Engineer: The target is CheX, a bacterial chemotaxis protein from Georgenia, or possibly one domain of it: MSLVWPAPLDARVASVLTVAEDVFAAMVDGEPGHLSPLTVARRTAPDPLHAWVDIAGEIPVRVVLSAGRRTAGLLARELAGFAPDEEVSESEVADAFGEVANMLGGNLKGMQPPGSSLGLPRVAEVPPPGKISFEVALDWRGHEIVVSVLTPTSG

Our starting design is a 67-residue minibinder: SEEEELLEKAEKASEYLIRMFERNGWSSERLLKAFMLKFPPFSDDDDEQEREAKKFEERLREAEKKQ

In silico complex, binder last:
Amino acid sequence: MSLVWPAPLDARVASVLTVAEDVFAAMVDGEPGHLSPLTVARRTAPDPLHAWVDIAGEIPVRVVLSAGRRTAGLLARELAGFAPDEEVSESEVADAFGEVANMLGGNLKGMQPPGSSLGLPRVAEVPPPGKISFEVALDWRGHEIVVSVLTPTSG
Amino acid sequence: SEEEELLEKAEKASEYLIRMFERNGWSSERLLKAFMLKFPPFSDDDDEQEREAKKFEERLREAEKKQ
Repeated sequence: MSLVWPAPLDARVASVLTVAEDVFAAMVDGEPGHLSPLTVARRTAPDPLHAWVDIAGEIPVRVVLSAGRRTAGLLARELAGFAPDEEVSESEVADAFGEVANMLGGNLKGMQPPGSSLGLPRVAEVPPPGKISFEVALDWRGHEIVVSVLTPTSG
Repeated sequence: SEEEELLEKAEKASEYLIRMFERNGWSSERLLKAFMLKFPPFSDDDDEQEREAKKFEERLREAEKKQ
């Protein structure tokens, strides 16, 4: 029986927050302090984008990153190091958004019991299947980003 | 193979981060932290991350000498 998953909810939320803060500080903002928790996910942005990776193992989970398409575009610009007047293609946005999910999942996998493995990132405009176990809603520069941890649905 | 795929992933991460150094002036501290996040440990018993991080550090030092 794993003590990491399903650890107490507050410990699981803290793990996701810590990993998200580290990823954003290094890859997006260049410094900490631009990512902070929200009380609840609102999911009000139009045209949402979802990126996810699967962590296979004794207790399989799916880590999903969700944000409005405009927010995903801002993340892509930061990851690519684009100048303010550079255009970002839809494929570049999807690739960058998927890479953020990949870094979140890969670093969360490191907190799982031994024997876990990480799947490849996927990106879509429709949320992936799975039952939401918990989620962490985050504010990034006034934009909502949600990290959700899903478990498999059985038929 | 999985080993070949992991080595390609580490190489792509290194190439990306060297570009961020050269084009955007990311600090060495930021680059190393970013490498560890882009190439987290694959296996519980494996030192692959440490070995690839050391290769990246050497490559970064070479790029810094060219500046």

Where is the site?

Analyst: It is mostly helical, covering target residues from D22 to G30, E78 to G81 and E99 to K109, plus L118 in a loop. All structures and outcomes here are computed, so real binding may differ.

Engineer: Each step mutates the best design so far. What does E2R/P40N/P41V do?

Analyst: It is predicted to improve binding, and all three mutations carry forward. In the binder's second helix, V41 rests against target N102, whereas P41 only grazed target K109. N40 sits more loosely by target G106 than P40 did, and position 2 makes no lasting contact. Binder D44 gains a salt bridge to K109, while binder F42 loses its backbone hydrogen bond there. Replacing the prolines may let the helix settle differently, but no mutation is isolated.

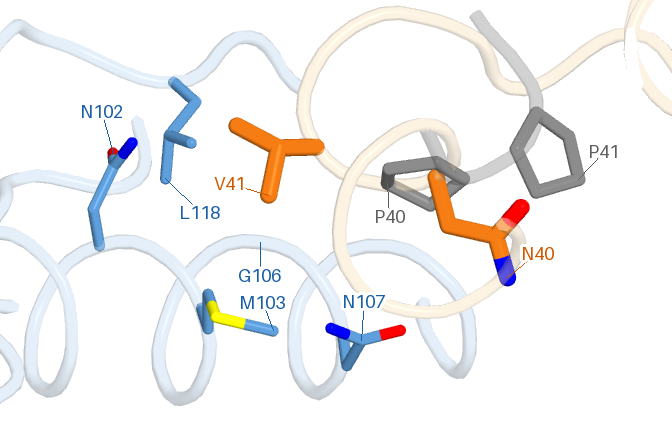
P41V and P40N superimposed near target N102, G106 and N107, with old side chains gray, new ones orange and target residues blue. Throughout, dashed lines are the polar contacts of just the one model drawn; the discussion ignores those that don't recur across predictions.

Engineer: What about R30K/A34V/L37I?

Analyst: It scores far below the best design so far, with no reliable placement on the target. Binder R30 had hydrogen-bonded to the backbone of target A26, and binder L37 lay against target D22 and V23. Lysine has less reach than arginine, and valine and isoleucine suit helices less well than the residues they replace. Any of these could matter.

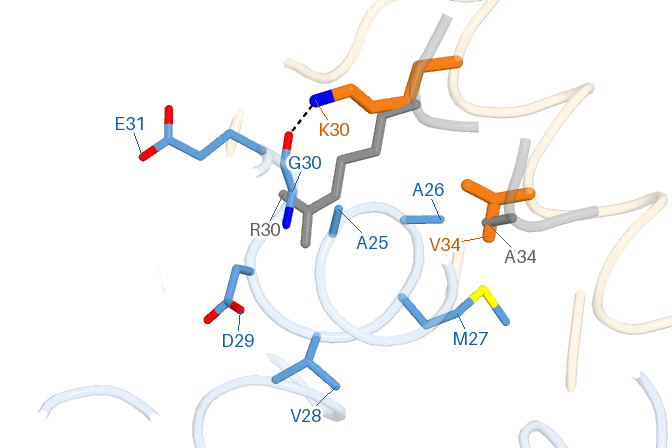
R30K and A34V near target A26, M27 and G30.

Engineer: And N24L/L37E/N40Q?

Analyst: This is predicted to weaken binding greatly, leaving the docking uncertain. Leucine cannot reproduce the hydrogen bond from N24, in the binder's first helix, to the backbone of target G81. Glutamate at 37 would bring negative charge beside target D22. Both are plausible costs, inseparable here from N40Q.

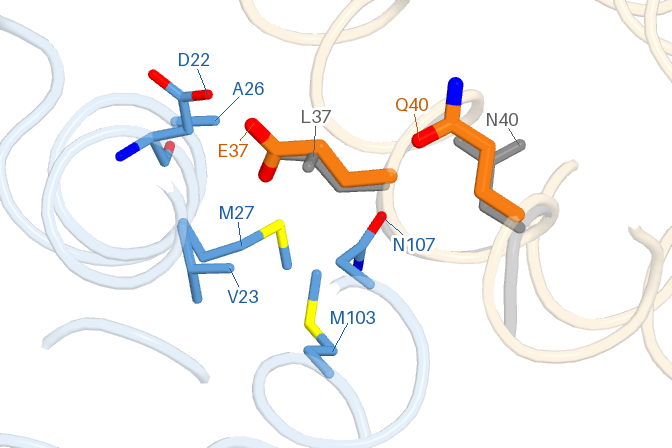
L37E and N40Q overlaid on the earlier pose, near target D22, V23 and N107.

Engineer: How does M20R fare?

Analyst: This mutation alone is expected to reduce affinity sharply, and the model cannot settle on a complex. M20, in the binder's first helix, nestles against target A80. That small nonpolar surface probably suits methionine much better than a charged group.

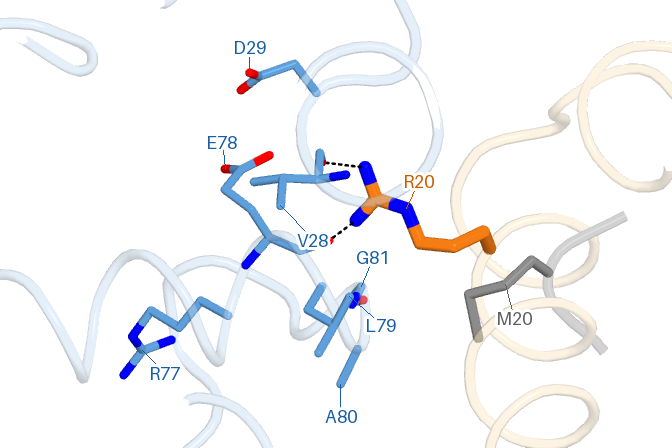
M20R near target L79, A80 and G81.

Engineer: What happens with Y16D/R30Q/A34P?

Analyst: The variant scores far below the best design so far and has no dependable pose. Binder Y16 both covers target M27 and hydrogen-bonds to the backbone of target L79, and aspartate is probably too short and polar for that role. Glutamine also shortens position 30, and proline may disrupt the second helix.

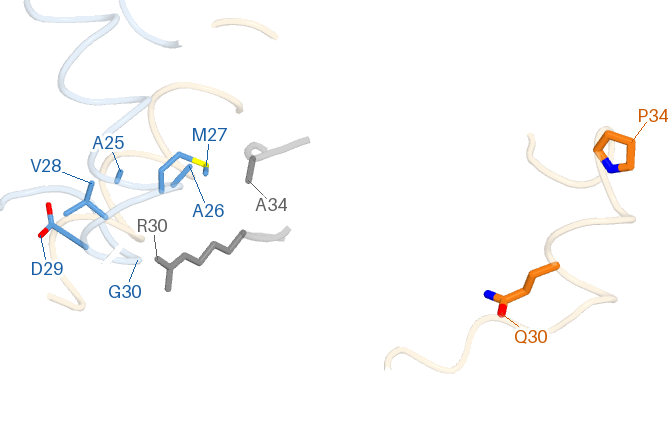
R30Q and A34P overlaid on the earlier pose, near target A26, M27 and G30.

Engineer: And K38N?

Analyst: It is predicted to impair binding severely, with no clear docking left. Binder K38 lays its hydrocarbon stem against target M27 and M103, then forms a salt bridge with target E99. Asparagine has neither the length nor the charge, so it likely gives up both roles.

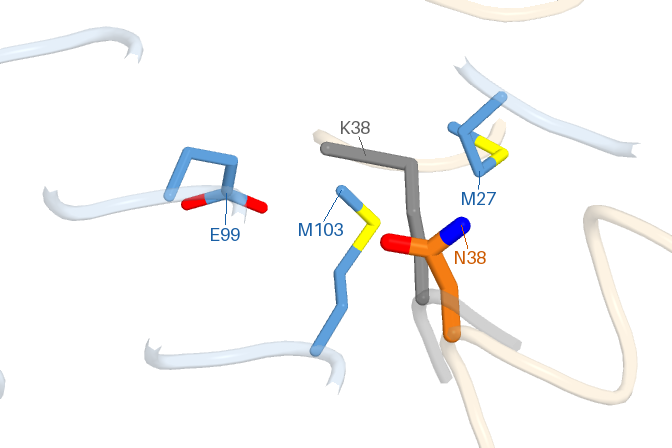
K38N near target M27, E99 and M103.

Engineer: What does Y16W/R30M/K38F give?

Analyst: A large reduction in expected affinity, and no trustworthy pose. These side chains offer nonpolar surface, but they remove the binder's Y16 hydroxyl, R30 hydrogen-bond donors and K38 charge. That suggests nonpolar bulk cannot replace the polar contacts, though the individual costs are unknown.

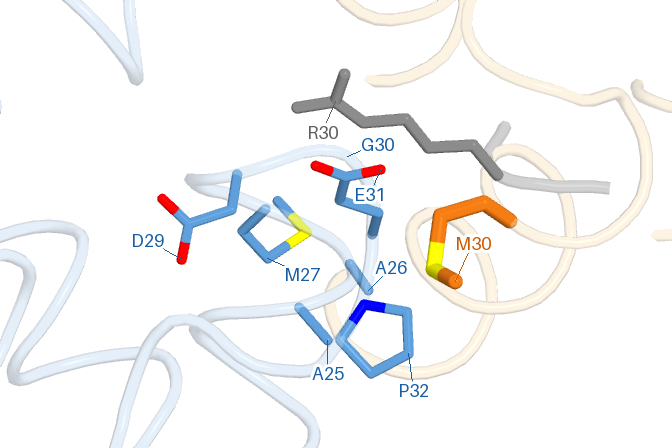
R30M near target A26, M27 and G30.

Engineer: How about M20E/R30Q/A34M?

Analyst: It scores far below the best design so far, without a convincing complex. Glutamate puts charge by target A80, as arginine did. Binder R30 is shortened again, and methionine may crowd the spot where binder A34 just brushes target A26 and M27.

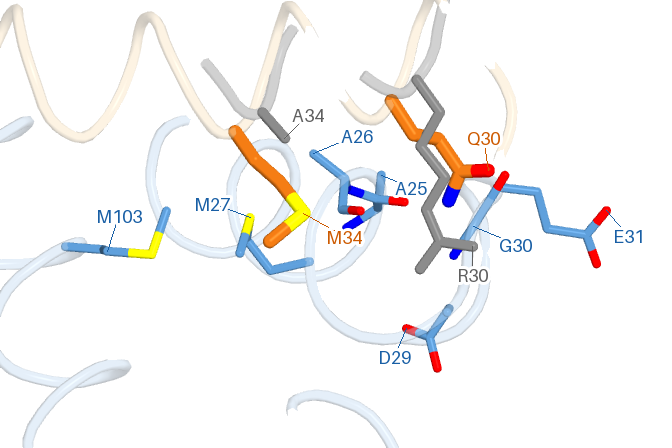
R30Q and A34M overlaid on the earlier pose, near target A26, M27 and G30.

Engineer: And R30F/A34F/V41S?

Analyst: These are predicted to weaken binding greatly, and the binder's position becomes uncertain. Phenylalanine at 30 cannot hydrogen-bond to target A26, and another ring at 34 may not fit. Serine offers target N102 less surface than valine did.

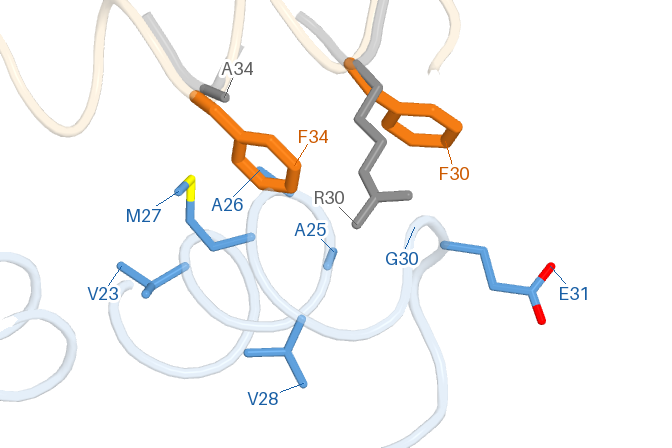
R30F and A34F overlaid on the earlier pose, near target A26, M27 and G30.

Engineer: What comes of Y16I/L37T/V41Y?

Analyst: It scores far below the best design so far, and the binder docks differently. Binder I16 touches target M27 and L79 but lacks tyrosine's hydrogen bond. Position 37 leaves target D22, V23 and N107 to hydrogen-bond with the backbone of target G81, while binder Y41 only skims target E78. The new contacts apparently do not make up for the old arrangement.

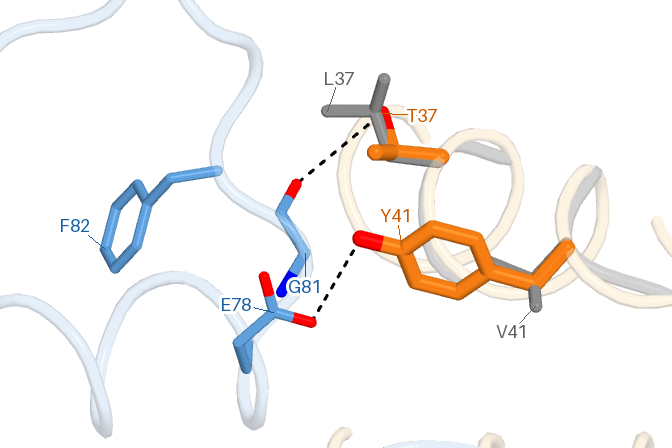
L37T and V41Y in superimposed designs, near target E78, G81 and F82.

Engineer: What about L37T/V41F/D44K?

Analyst: Affinity is expected to fall steeply, and no pose is well supported. Threonine has less surface for target V23, and phenylalanine may crowd target N102. Lysine at binder loop position 44 would turn attraction to target K109 into repulsion.

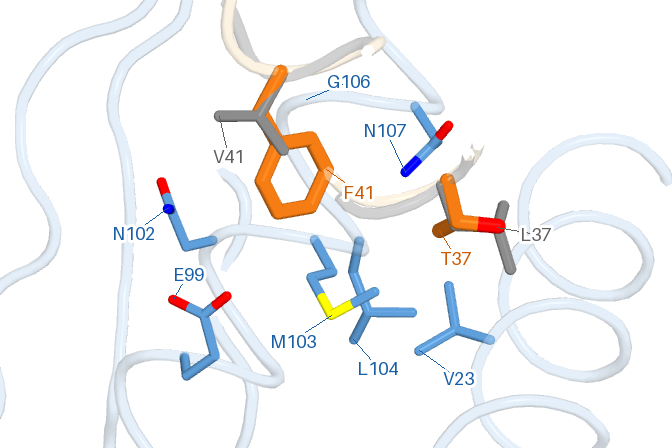
V41F and L37T overlaid on the earlier pose, near target V23, N102 and N107.

Engineer: And D44N?

Analyst: It scores about level with the best design so far, which keeps D44. The salt bridge to target K109 gives way to faint contact with K109 and neighboring G110. That charge pair therefore seems dispensable, perhaps because water competes for it.

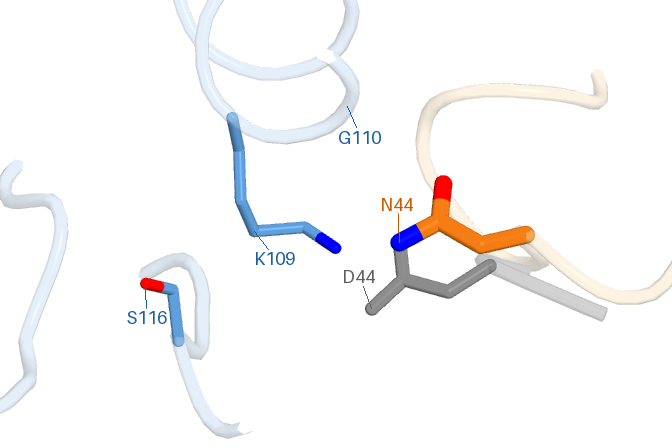
D44N near target K109, G110 and S116.

Engineer: What does N40D/V41T/D44A do?

Analyst: It is predicted to impair binding substantially. Binder D40 still only brushes target G106 and N107, T41 contacts G106 in place of target N102, and A44 loses steady contact. Binder K33 newly leans on target A26. Since D44N was tolerated, the lost salt bridge alone is an unlikely explanation. Charge at 40 or polarity at 41 may contribute.

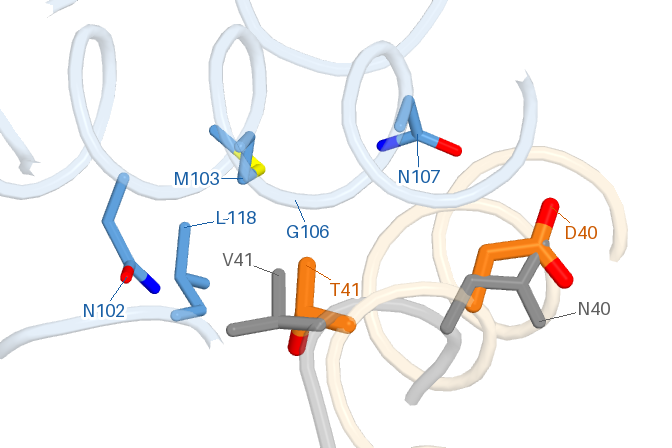
V41T and N40D near target N102, G106 and N107.

Engineer: How does M36H fare?

Analyst: It is predicted to strengthen binding and joins the best design so far. Neither methionine nor histidine at this second-helix position touches the target steadily, although binder N40 now fits against target N107. The effect may be indirect, and the contacts do not explain how it arises.

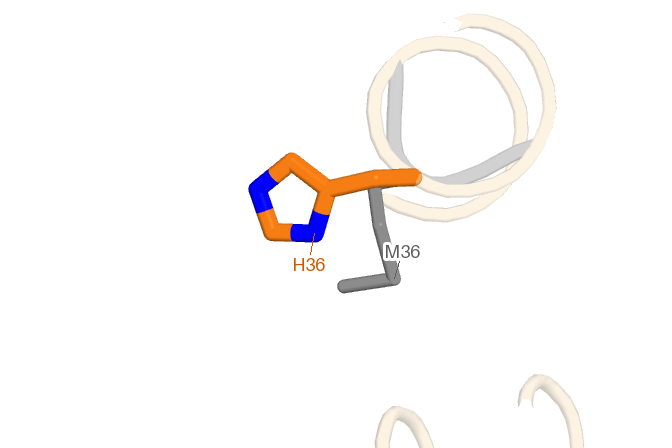
M36H, with no target residue close enough to be drawn.

Engineer: And Y16R/N24H/L37M?

Analyst: The variant scores far below the new best design, with no reliable docking. Arginine brings charge toward target M27, histidine may misalign the hydrogen bond to target G81, and methionine lacks leucine's branched shape beside target V23. Their effects cannot be separated.

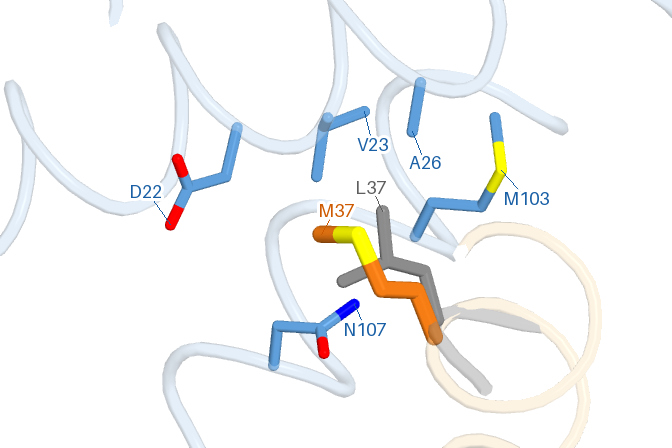
L37M near target D22, V23 and N107.

Engineer: What happens with N40L?

Analyst: It is expected to reduce affinity greatly. Binder N40 now hydrogen-bonds to target N107, whereas leucine makes no lasting contact. Binder V41 shifts from target N102 and M103 to N107, and the D44 salt bridge disappears. Binder A34 and F42 gain contacts with target M27 and L118, respectively, without compensating. Asparagine's amide probably helps hold this stretch in position.

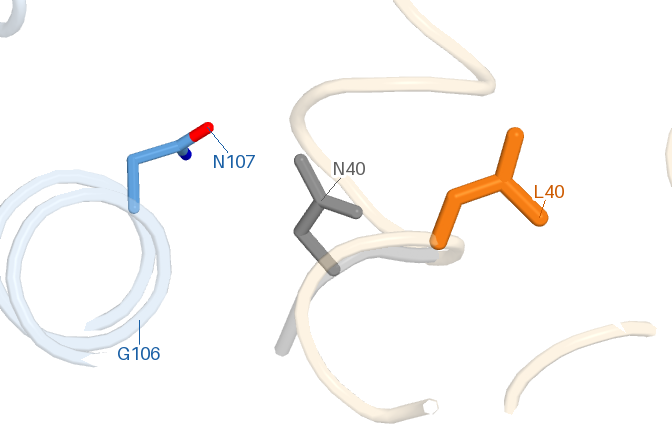
N40L near target G106 and N107.

Engineer: And R30W/K33N/K38L?

Analyst: This is predicted to weaken binding severely, and the pose becomes uncertain. Leucine at 38 cannot pair with target E99, and tryptophan is unlikely to match arginine's reach to the backbone of target A26. Binder K33 only grazed target D22 and A26, so it is the less likely cause.

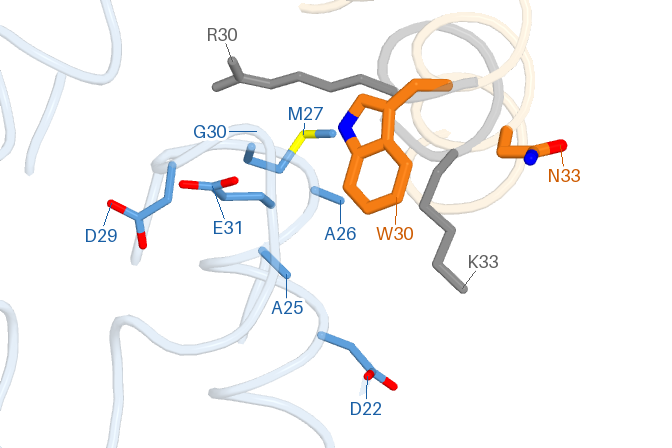
R30W and K33N near target D22, A26 and G30.

Engineer: Which design is best overall?

Analyst: The one carrying E2R/M36H/P40N/P41V. It scores far above the start, with a confidently predicted interface: SREEELLEKAEKASEYLIRMFERNGWSSERLLKAFHLKFNVFSDDDDEQEREAKKFEERLREAEKKQ

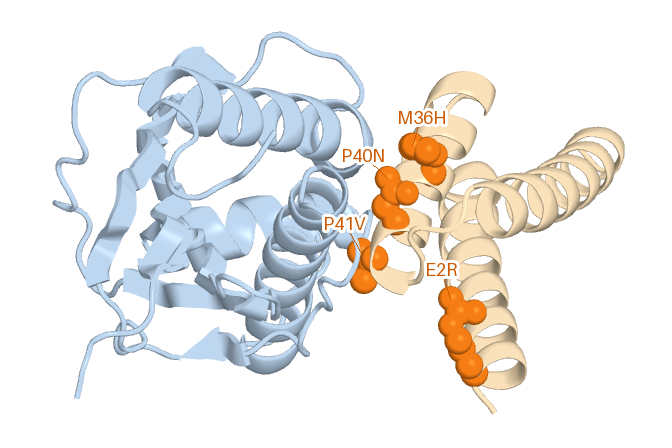
The final complex, with the target pale blue, the binder pale orange and side chains that differ from the start as orange spheres.

Engineer: What does this target want from a binder?

Analyst: The predictions favor nonpolar contact around target M27 and M103, with well-placed polar groups around it. Single mutations give the clearest evidence: a nonpolar M20 against target A80, a long, positive K38 reaching target E99, and an amide at N40 for target N107. Histidine is favored over methionine at 36, for unclear reasons.

Binder Y16, N24 and R30 supply hydrogen bonds to the target backbone, while W26, L37 and V41 add nonpolar surface and A34 stays small. The case for these is less direct, since W26 is never mutated and the others change only in combinations. Binder position 44 tolerates a neutral amide. The predictions argue against charge at 20, a short neutral residue at 38, leucine at 40, and combinations that trade polar contacts for nonpolar bulk.